# Varying a nanobody against a P-II family nitrogen regulator

The nanobody covers a patch of a P-II family nitrogen regulator from the Bacteroidota/Chlorobiota group, where a helical segment lies beside a strand. The patch mixes hydrophobic side chains, charged groups and exposed backbone. All structures and outcomes here are predictions from a structural model, plausible but untested by experiment.

Target sequence: MKEIKAFIRPNKVYDIVDKLKDAGFENITVSEAEGIGKFQDEKAFVSLMYSFTDSKIAKLEMVVKKKDVDSIVHIISEHGKTHEPGDGIIYVSDVERAYRVKTGLKNGF

Starting nanobody: QVQLQESGGGLVQAGGSLRLSCAASGTVSNILMMGWYRQAPGKERELVASIFSSGLIAYADSVKGRFTISRDNAKNTVYLQMNSLKPEDTAVYYCAVLKYRSSSSRILDRYWGQGTQVTVSS

Numbering is sequential along each chain, not an antibody scheme, and residues belong to the nanobody unless assigned to the target. Each design is compared with its parent, the best sequence so far.

## Design 1

Methionine goes in place of Phe52 (CDR2), which touches target Pro10 and Val13. CDR3 takes isoleucine in place of Leu98, which rests on target Tyr14 and Val17, and methionine in place of Tyr100, which hydrogen-bonds to the target backbone at Ile28 and Val30.

Computed binding goes down sharply, and no reliable pose emerges. Methionine lacks tyrosine's hydroxyl, but any of the mutations could be responsible.

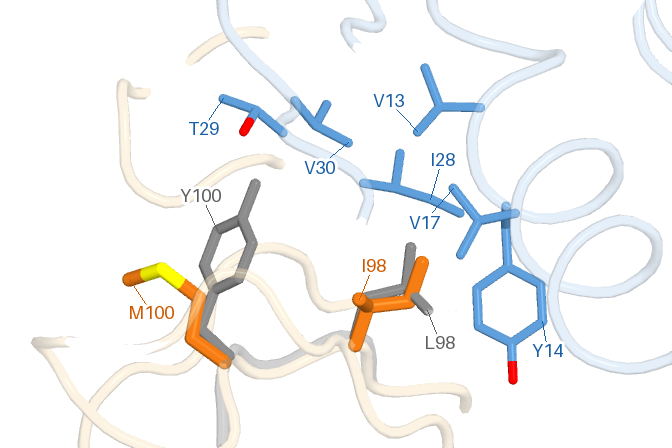
Isoleucine in place of Leu98 and methionine in place of Tyr100 near target Tyr14, Val17 and Val30, with old side chains gray, new ones orange and target residues blue. Throughout, dashed lines are the polar contacts of just the one model drawn; the text follows the consensus of the predictions, so the two can differ.

## Design 2

This design has threonine in place of Ile107, a CDR3 residue that only grazes target Lys21, Glu26 and Asn27.

Its predicted rank is essentially unchanged, so the parent stays. Thr107 hydrogen-bonds to target Asn27 while Tyr100 loses its bond to target Ile28, perhaps an even trade.

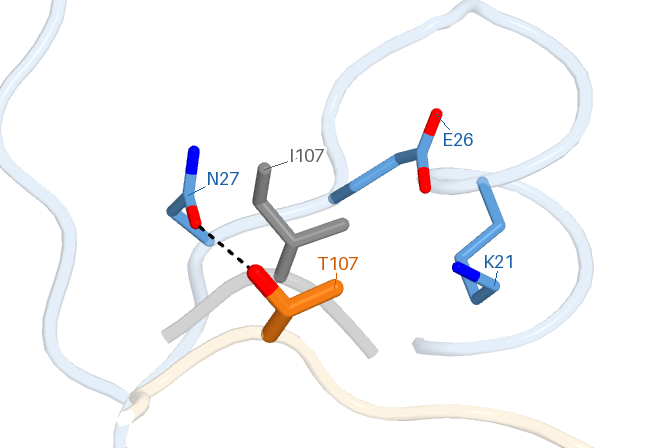
Threonine in place of Ile107, with target Lys21, Glu26 and Asn27.

## Design 3

The only mutation is valine in place of Leu98, against target Tyr14 and Val17.

The predicted loss is large, and the binder's placement becomes uncertain. Valine is hydrophobic too, but shorter and branched next to the backbone, so this spot probably depends on leucine's reach and shape.

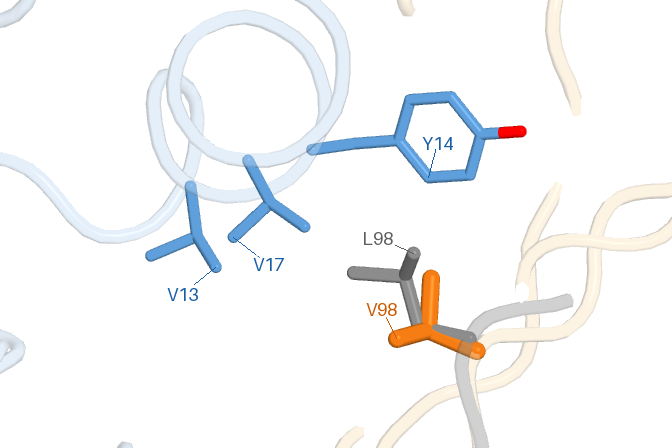
Valine in place of Leu98, with target Val13, Tyr14 and Val17.

## Design 4

Tryptophan is tried in place of Asp109, a CDR3 residue that forms a salt bridge with target Lys21 but also lies near the like charge of target Glu26.

The design underperforms in silico and has no dependable pose. Either the missing charge or the bulky ring may disturb the loop.

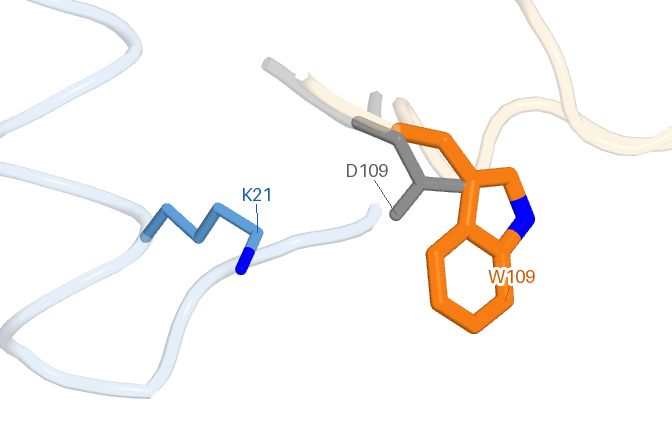
Tryptophan in place of Asp109, with target Lys21.

## Design 5

CDR3 receives glutamate in place of Leu98, valine in place of Tyr100 and alanine in place of Leu108. The first two positions meet the target's helix and strand, respectively. Leu108 touches target Val17 and Ile28, and its backbone bonds to target Lys21 and Glu26.

The combination is computed to be strongly unfavorable, with no settled pose. Putting a charge against a hydrophobic surface while shrinking two other side chains plausibly undermines the loop's grip.

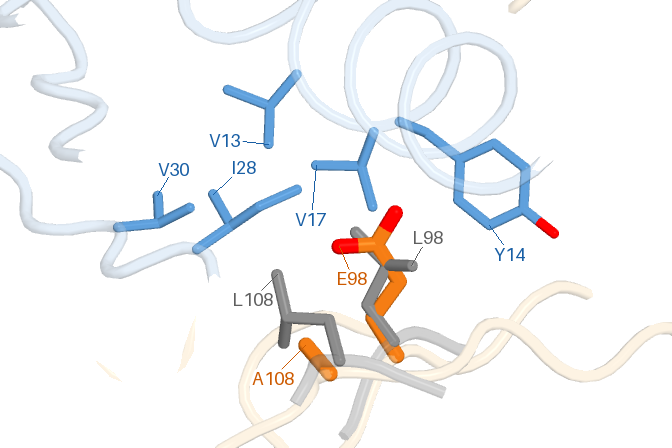
Alanine in place of Leu108 and glutamate in place of Leu98, laid onto the parent's pose near target Tyr14, Val17 and Ile28.

## Design 6

CDR2 carries aspartate in place of Ala58, which touches target Pro10 and Asn11.

Computed binding holds level, and the parent is retained. Asp58 hydrogen-bonds to target Asn11, but Tyr37, Tyr59 and Tyr100 each lose a hydrogen bond, which may cancel the benefit.

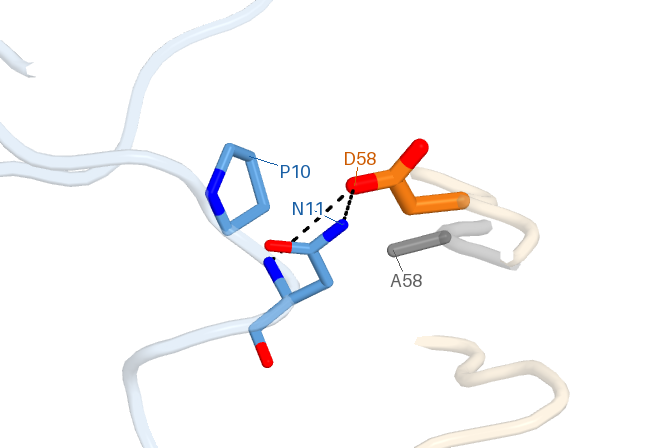
Aspartate in place of Ala58, with target Pro10 and Asn11.

## Design 7

Glycine stands in place of Ser54, a CDR2 residue that hydrogen-bonds to target Glu32.

The result is a predicted gain, and this design becomes the parent. The backbones of Gly54, Gly55 and Leu56 now all bond to target Glu32. Glycine's flexibility probably lets the turn aim its amide groups at the carboxylate.

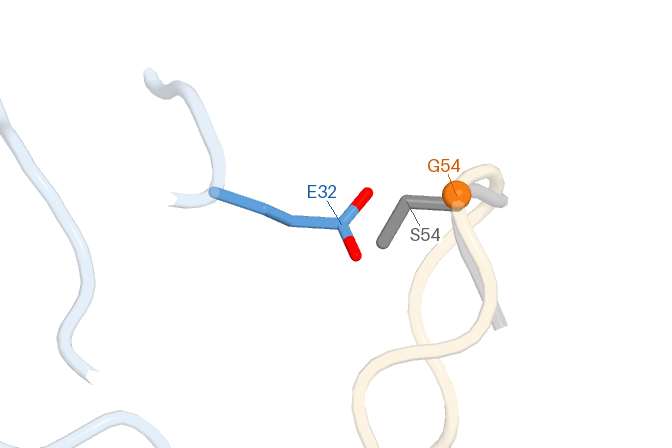
Glycine in place of Ser54, with target Glu32.

## Design 8

Threonine in place of Ile107 is tested on the new parent, where isoleucine still skims target Lys21, Glu26 and Asn27.

Again the predicted rank hardly moves, and the mutation is set aside. The bond to target Asn27 returns with no loss elsewhere, suggesting that it is worth little, perhaps because water serves as well.

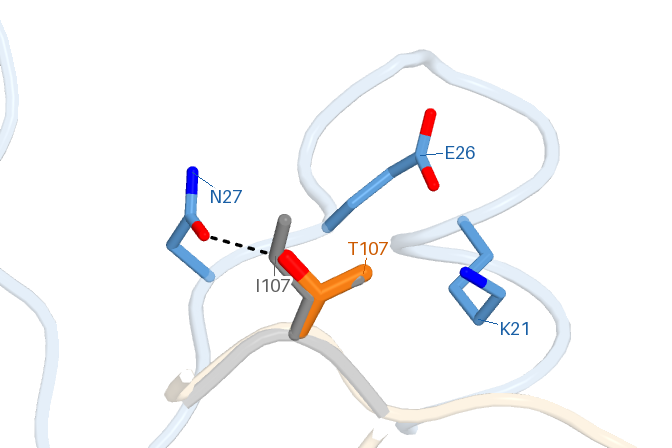
Threonine in place of Ile107, beside target Lys21, Glu26 and Asn27.

## Design 9

CDR2 takes leucine in place of Ser50, glycine in place of Ser53 and tyrosine in place of Leu56. The serines brush target Pro10 and Glu32, respectively, while Leu56 lies against both and against target Lys56.

This design ranks far lower in the model. Leu50 reaches target Asn11, but positions 56 and 58 leave target Pro10, and backbone bonds from 55 and 56 to target Glu32 disappear. The larger side chains may displace the turn.

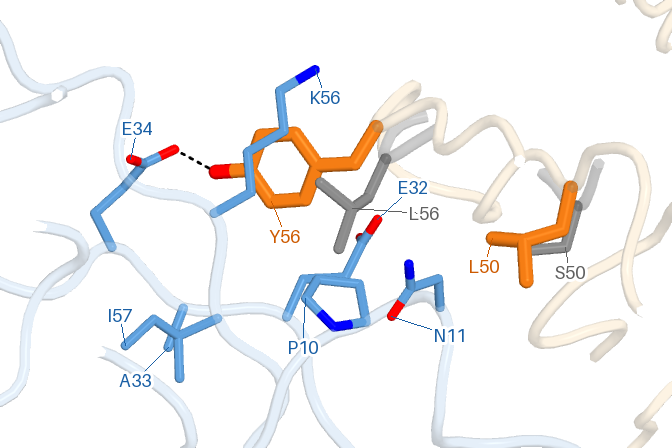
Tyrosine in place of Leu56 and leucine in place of Ser50, with target Pro10, Asn11, Glu32 and Lys56.

## Design 10

CDR1 gets phenylalanine in place of both Leu32 and Met33, which touch target Val30 and Tyr14, respectively. CDR3 gets valine in place of Leu108, against target Val17 and Ile28.

The trio outperforms the parent in silico and is carried forward. Each position keeps its partners, the Tyr111 backbone gains a bond to target Tyr14, and Asp109 loses its salt bridge. The rings may fill the hydrophobic surface better, though no mutation can be credited separately.

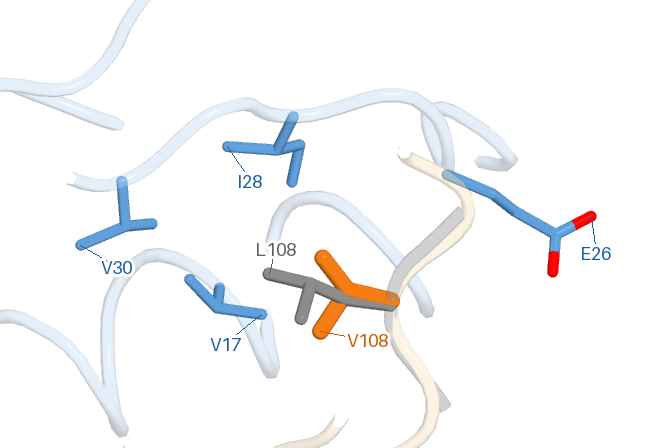
Valine in place of Leu108, with target Val17, Glu26, Ile28 and Val30.

## Design 11

The mutations are phenylalanine in place of Ser53, threonine in place of Ile107, leucine in place of Val108 and serine in place of Arg110. The first two sites make only glancing contact, and Val108 meets target Val17 and Ile28. Arg110 lies along target Tyr14 and Lys21 and forms salt bridges with target Asp18 and Asp22.

Computed binding drops steeply. Ser110 touches target Tyr14 and hydrogen-bonds to target Asp18, but cannot replace the salt bridges. That is the likeliest cause, since the other sites keep or add contacts.

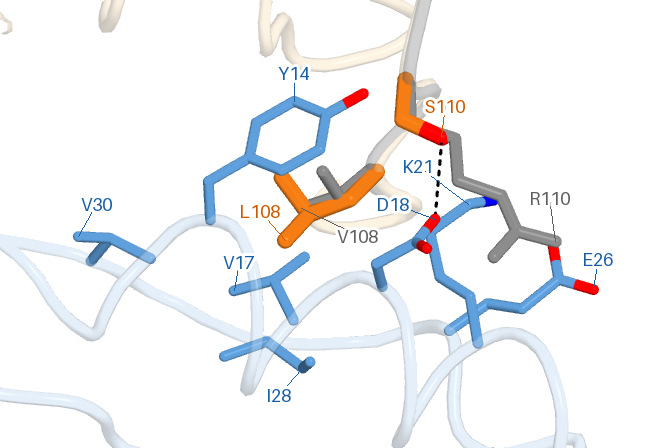
Leucine in place of Val108 and serine in place of Arg110, with target Val17, Asp18, Lys21 and Ile28.

## Design 12

Arginine goes in place of Phe33, against target Tyr14, and tyrosine in place of Leu56, against target Pro10, Glu32 and Lys56. CDR3 takes lysine in place of Arg106, which runs along target Ile28 and Thr29, and valine in place of the peripheral Ile107.

A large predicted loss follows, with no trustworthy pose. A charge at hydrophobic position 33 is one suspect, and Tyr56, shared with design 9, is another.

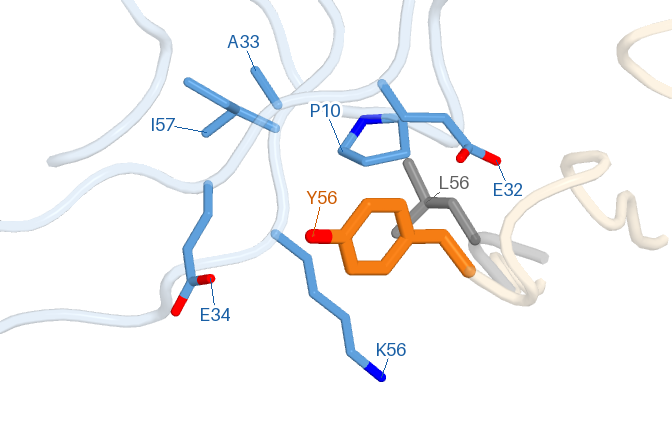
Tyrosine in place of Leu56, with target Pro10, Glu32 and Lys56.

## Design 13

This design has leucine in place of Phe52 and isoleucine in place of Leu56, both of which touch target Pro10 and Glu32. It adds aspartate in place of Ala58, beside target Asn11, and threonine in place of Ile107, near target Asn27.

The set is computed to be favorable and becomes the parent. Leu52 and Ile56 stay on target Pro10, Phe32 extends to target Ser31 and Glu32, and Leu98 reaches target Val13, although some polar links from CDR3 are lost. Asp58 and Thr107 were neutral alone, so closer seating allowed by positions 52 and 56 is a plausible but unproven explanation.

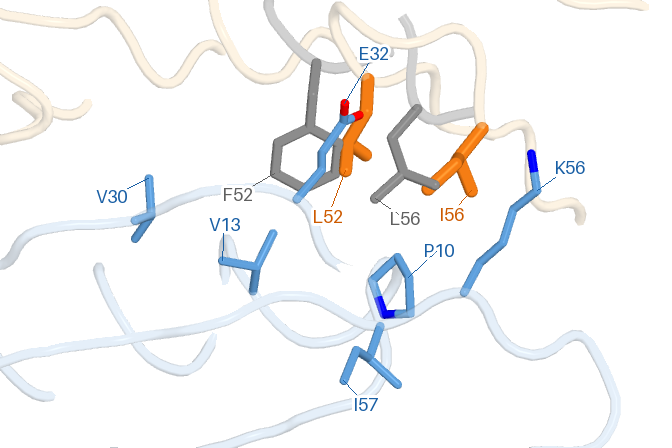
Isoleucine in place of Leu56 and leucine in place of Phe52, with target Pro10, Val13, Glu32 and Lys56.

## Design 14

Histidine goes in place of Phe32, which spans target Val13 and Val30 through Glu32. With it come isoleucine in place of Gly54 and tryptophan in place of Arg106, whose backbones bond to target Glu32 and Val30, respectively.

The design underperforms by a wide margin in silico. His32 loses target Val13, Trp106 bonds to target Thr29 instead, and Tyr100 no longer rests against target Val30. Hydrophobic contact seems poorer, and Ile54 may strain the turn despite keeping its bond.

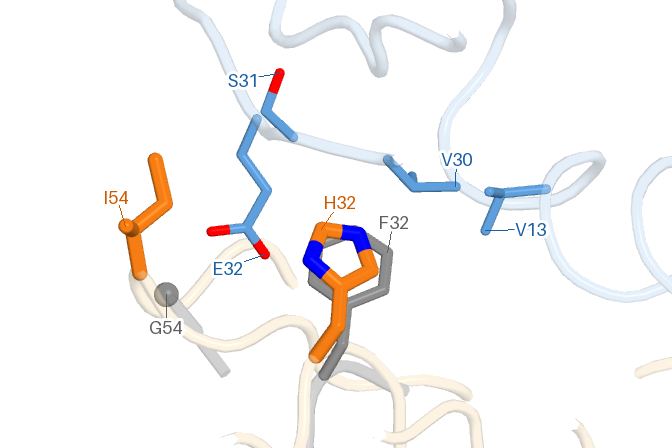
Histidine in place of Phe32 and isoleucine in place of Gly54, with target Val13, Val30 and Glu32.

## Design 15

Glutamine is tried in place of Thr107, which leans on target Asn27.

There is no appreciable predicted change, and threonine stays. Gln107 also reaches target Ile28, but contact at this edge seems to count for little.

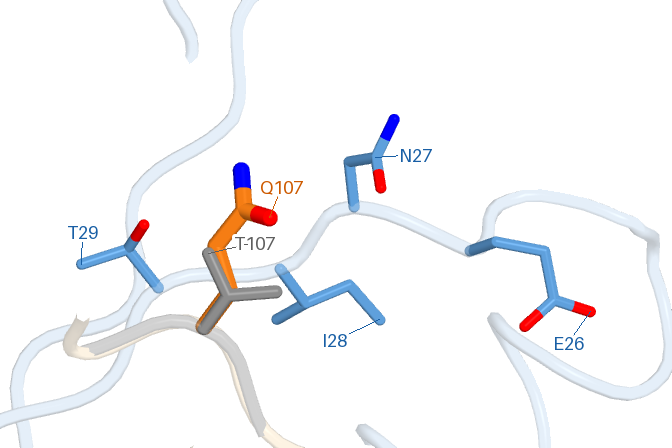
Glutamine in place of Thr107, with target Asn27 and Ile28.

## Design 16

Phenylalanine returns in place of Leu52, beside target Pro10 and Glu32. CDR3 takes leucine in place of Val97, which grazes target Tyr14, and lysine in place of Tyr111, whose backbone bonds to that tyrosine.

The model ranks this design lower. Positions 97 and 111 keep their contacts, while Phe52 trades target Glu32 for Val13, and Phe32 withdraws from target Ser31 and Glu32. The two rings may compete for room, consistent with design 13.

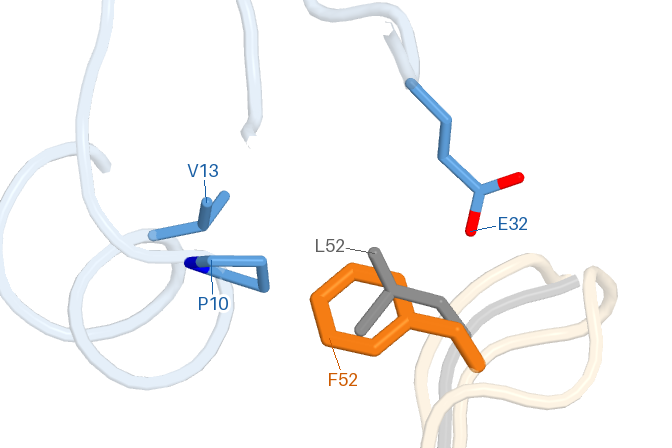
Phenylalanine in place of Leu52, with target Pro10, Val13 and Glu32.

## Design 17

Here the mutations are valine in place of Phe32, glutamine in place of Leu98 and asparagine in place of Tyr100. Together, the old side chains cover target Val13, Tyr14, Val17 and Val30.

Computed binding falls heavily, and the pose cannot be established. Smaller or more polar residues probably leave this hydrophobic center poorly covered.

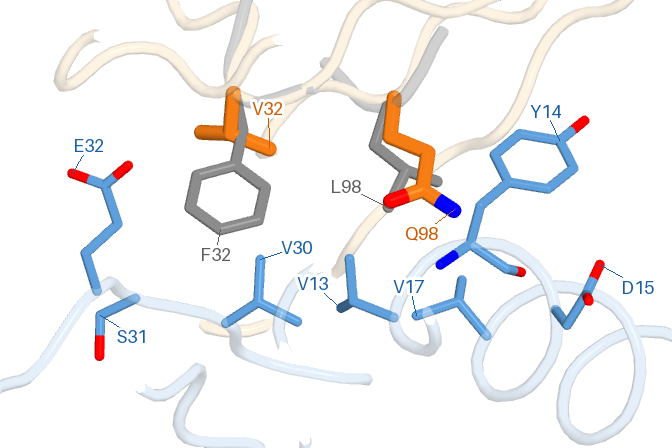
Glutamine in place of Leu98 and valine in place of Phe32, laid onto the parent's pose near target Val13, Tyr14, Val17 and Val30.

## Design 18

CDR3 receives histidine in place of Val97, glycine in place of Leu98 and asparagine in place of Arg110. All three lie near target Tyr14, with Leu98 also touching target Val13 and Val17, and Arg110 pairing with target Asp18 and Asp22.

These mutations are computed to be very unfavorable. Gly98 makes almost no contact, and Phe32 shifts toward target Val17. Asn110 hydrogen-bonds to target Asp18, but the salt bridges vanish, as does one from framework Arg45. Both the hydrophobic gap and the missing charge probably contribute.

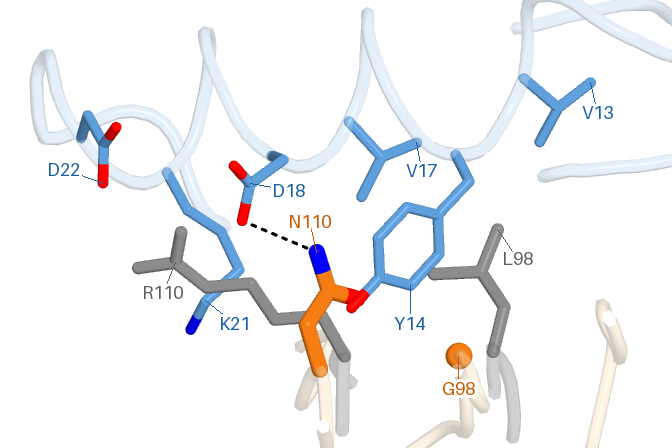
Asparagine in place of Arg110 and glycine in place of Leu98, with target Tyr14, Val17, Asp18 and Asp22.

## Design 19

Asparagine goes in place of Thr107, next to target Asn27.

The design ties with the parent in silico and is not adopted. Asn107 hydrogen-bonds to target Asn27 and the backbone of target Ile28, which may merely replace bonds to water.

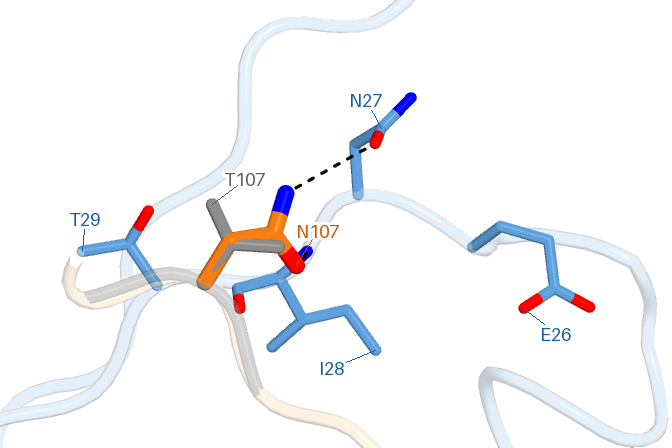
Asparagine in place of Thr107, with target Asn27 and Ile28.

## What this target wants from a binder

Design 13 is the best overall, with a confidently modelled interface and a predicted rank far above the start. It carries Phe32, Phe33, Leu52, Gly54, Ile56, Asp58, Thr107 and Val108.

Its sequence: QVQLQESGGGLVQAGGSLRLSCAASGTVSNIFFMGWYRQAPGKERELVASILSGGIIDYADSVKGRFTISRDNAKNTVYLQMNSLKPEDTAVYYCAVLKYRSSSSRTVDRYWGQGTQVTVSS

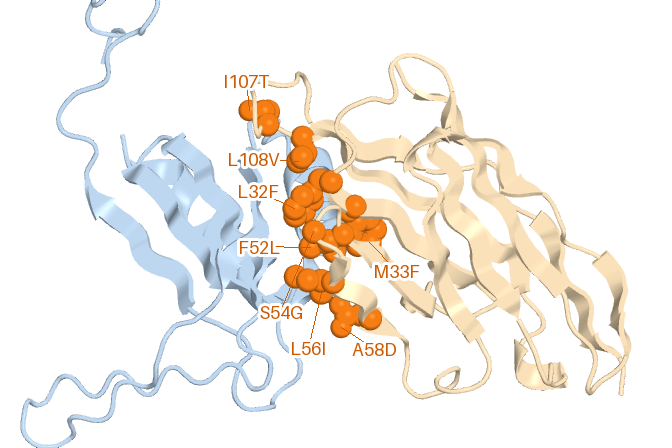
The whole final complex, with the target pale blue, the binder pale orange and side chains that differ from the start as orange spheres.

The predictions favor close hydrophobic cover of target Val13, Tyr14, Val17 and Val30. Leu98 has the clearest support, since even valine there brings a large predicted loss. Phe32, Phe33, Tyr100 and Val108 complete the cover, though they were only varied alongside other positions.

In CDR2, the model prefers glycine at 54, offering backbone to target Glu32, and apparently aliphatic residues at 52 and 56 against target Pro10. Along the helix, it favors keeping Arg110 opposite target Asp18 and Asp22, and aspartate over tryptophan at 109, near target Lys21. Positions 58 and 107 tolerate polar residues, but their extra hydrogen bonds bring no predicted gain.

The predictions argue against shrinking the central side chains or making them polar or charged, and more tentatively against crowding CDR2 or removing the positive charge at 110.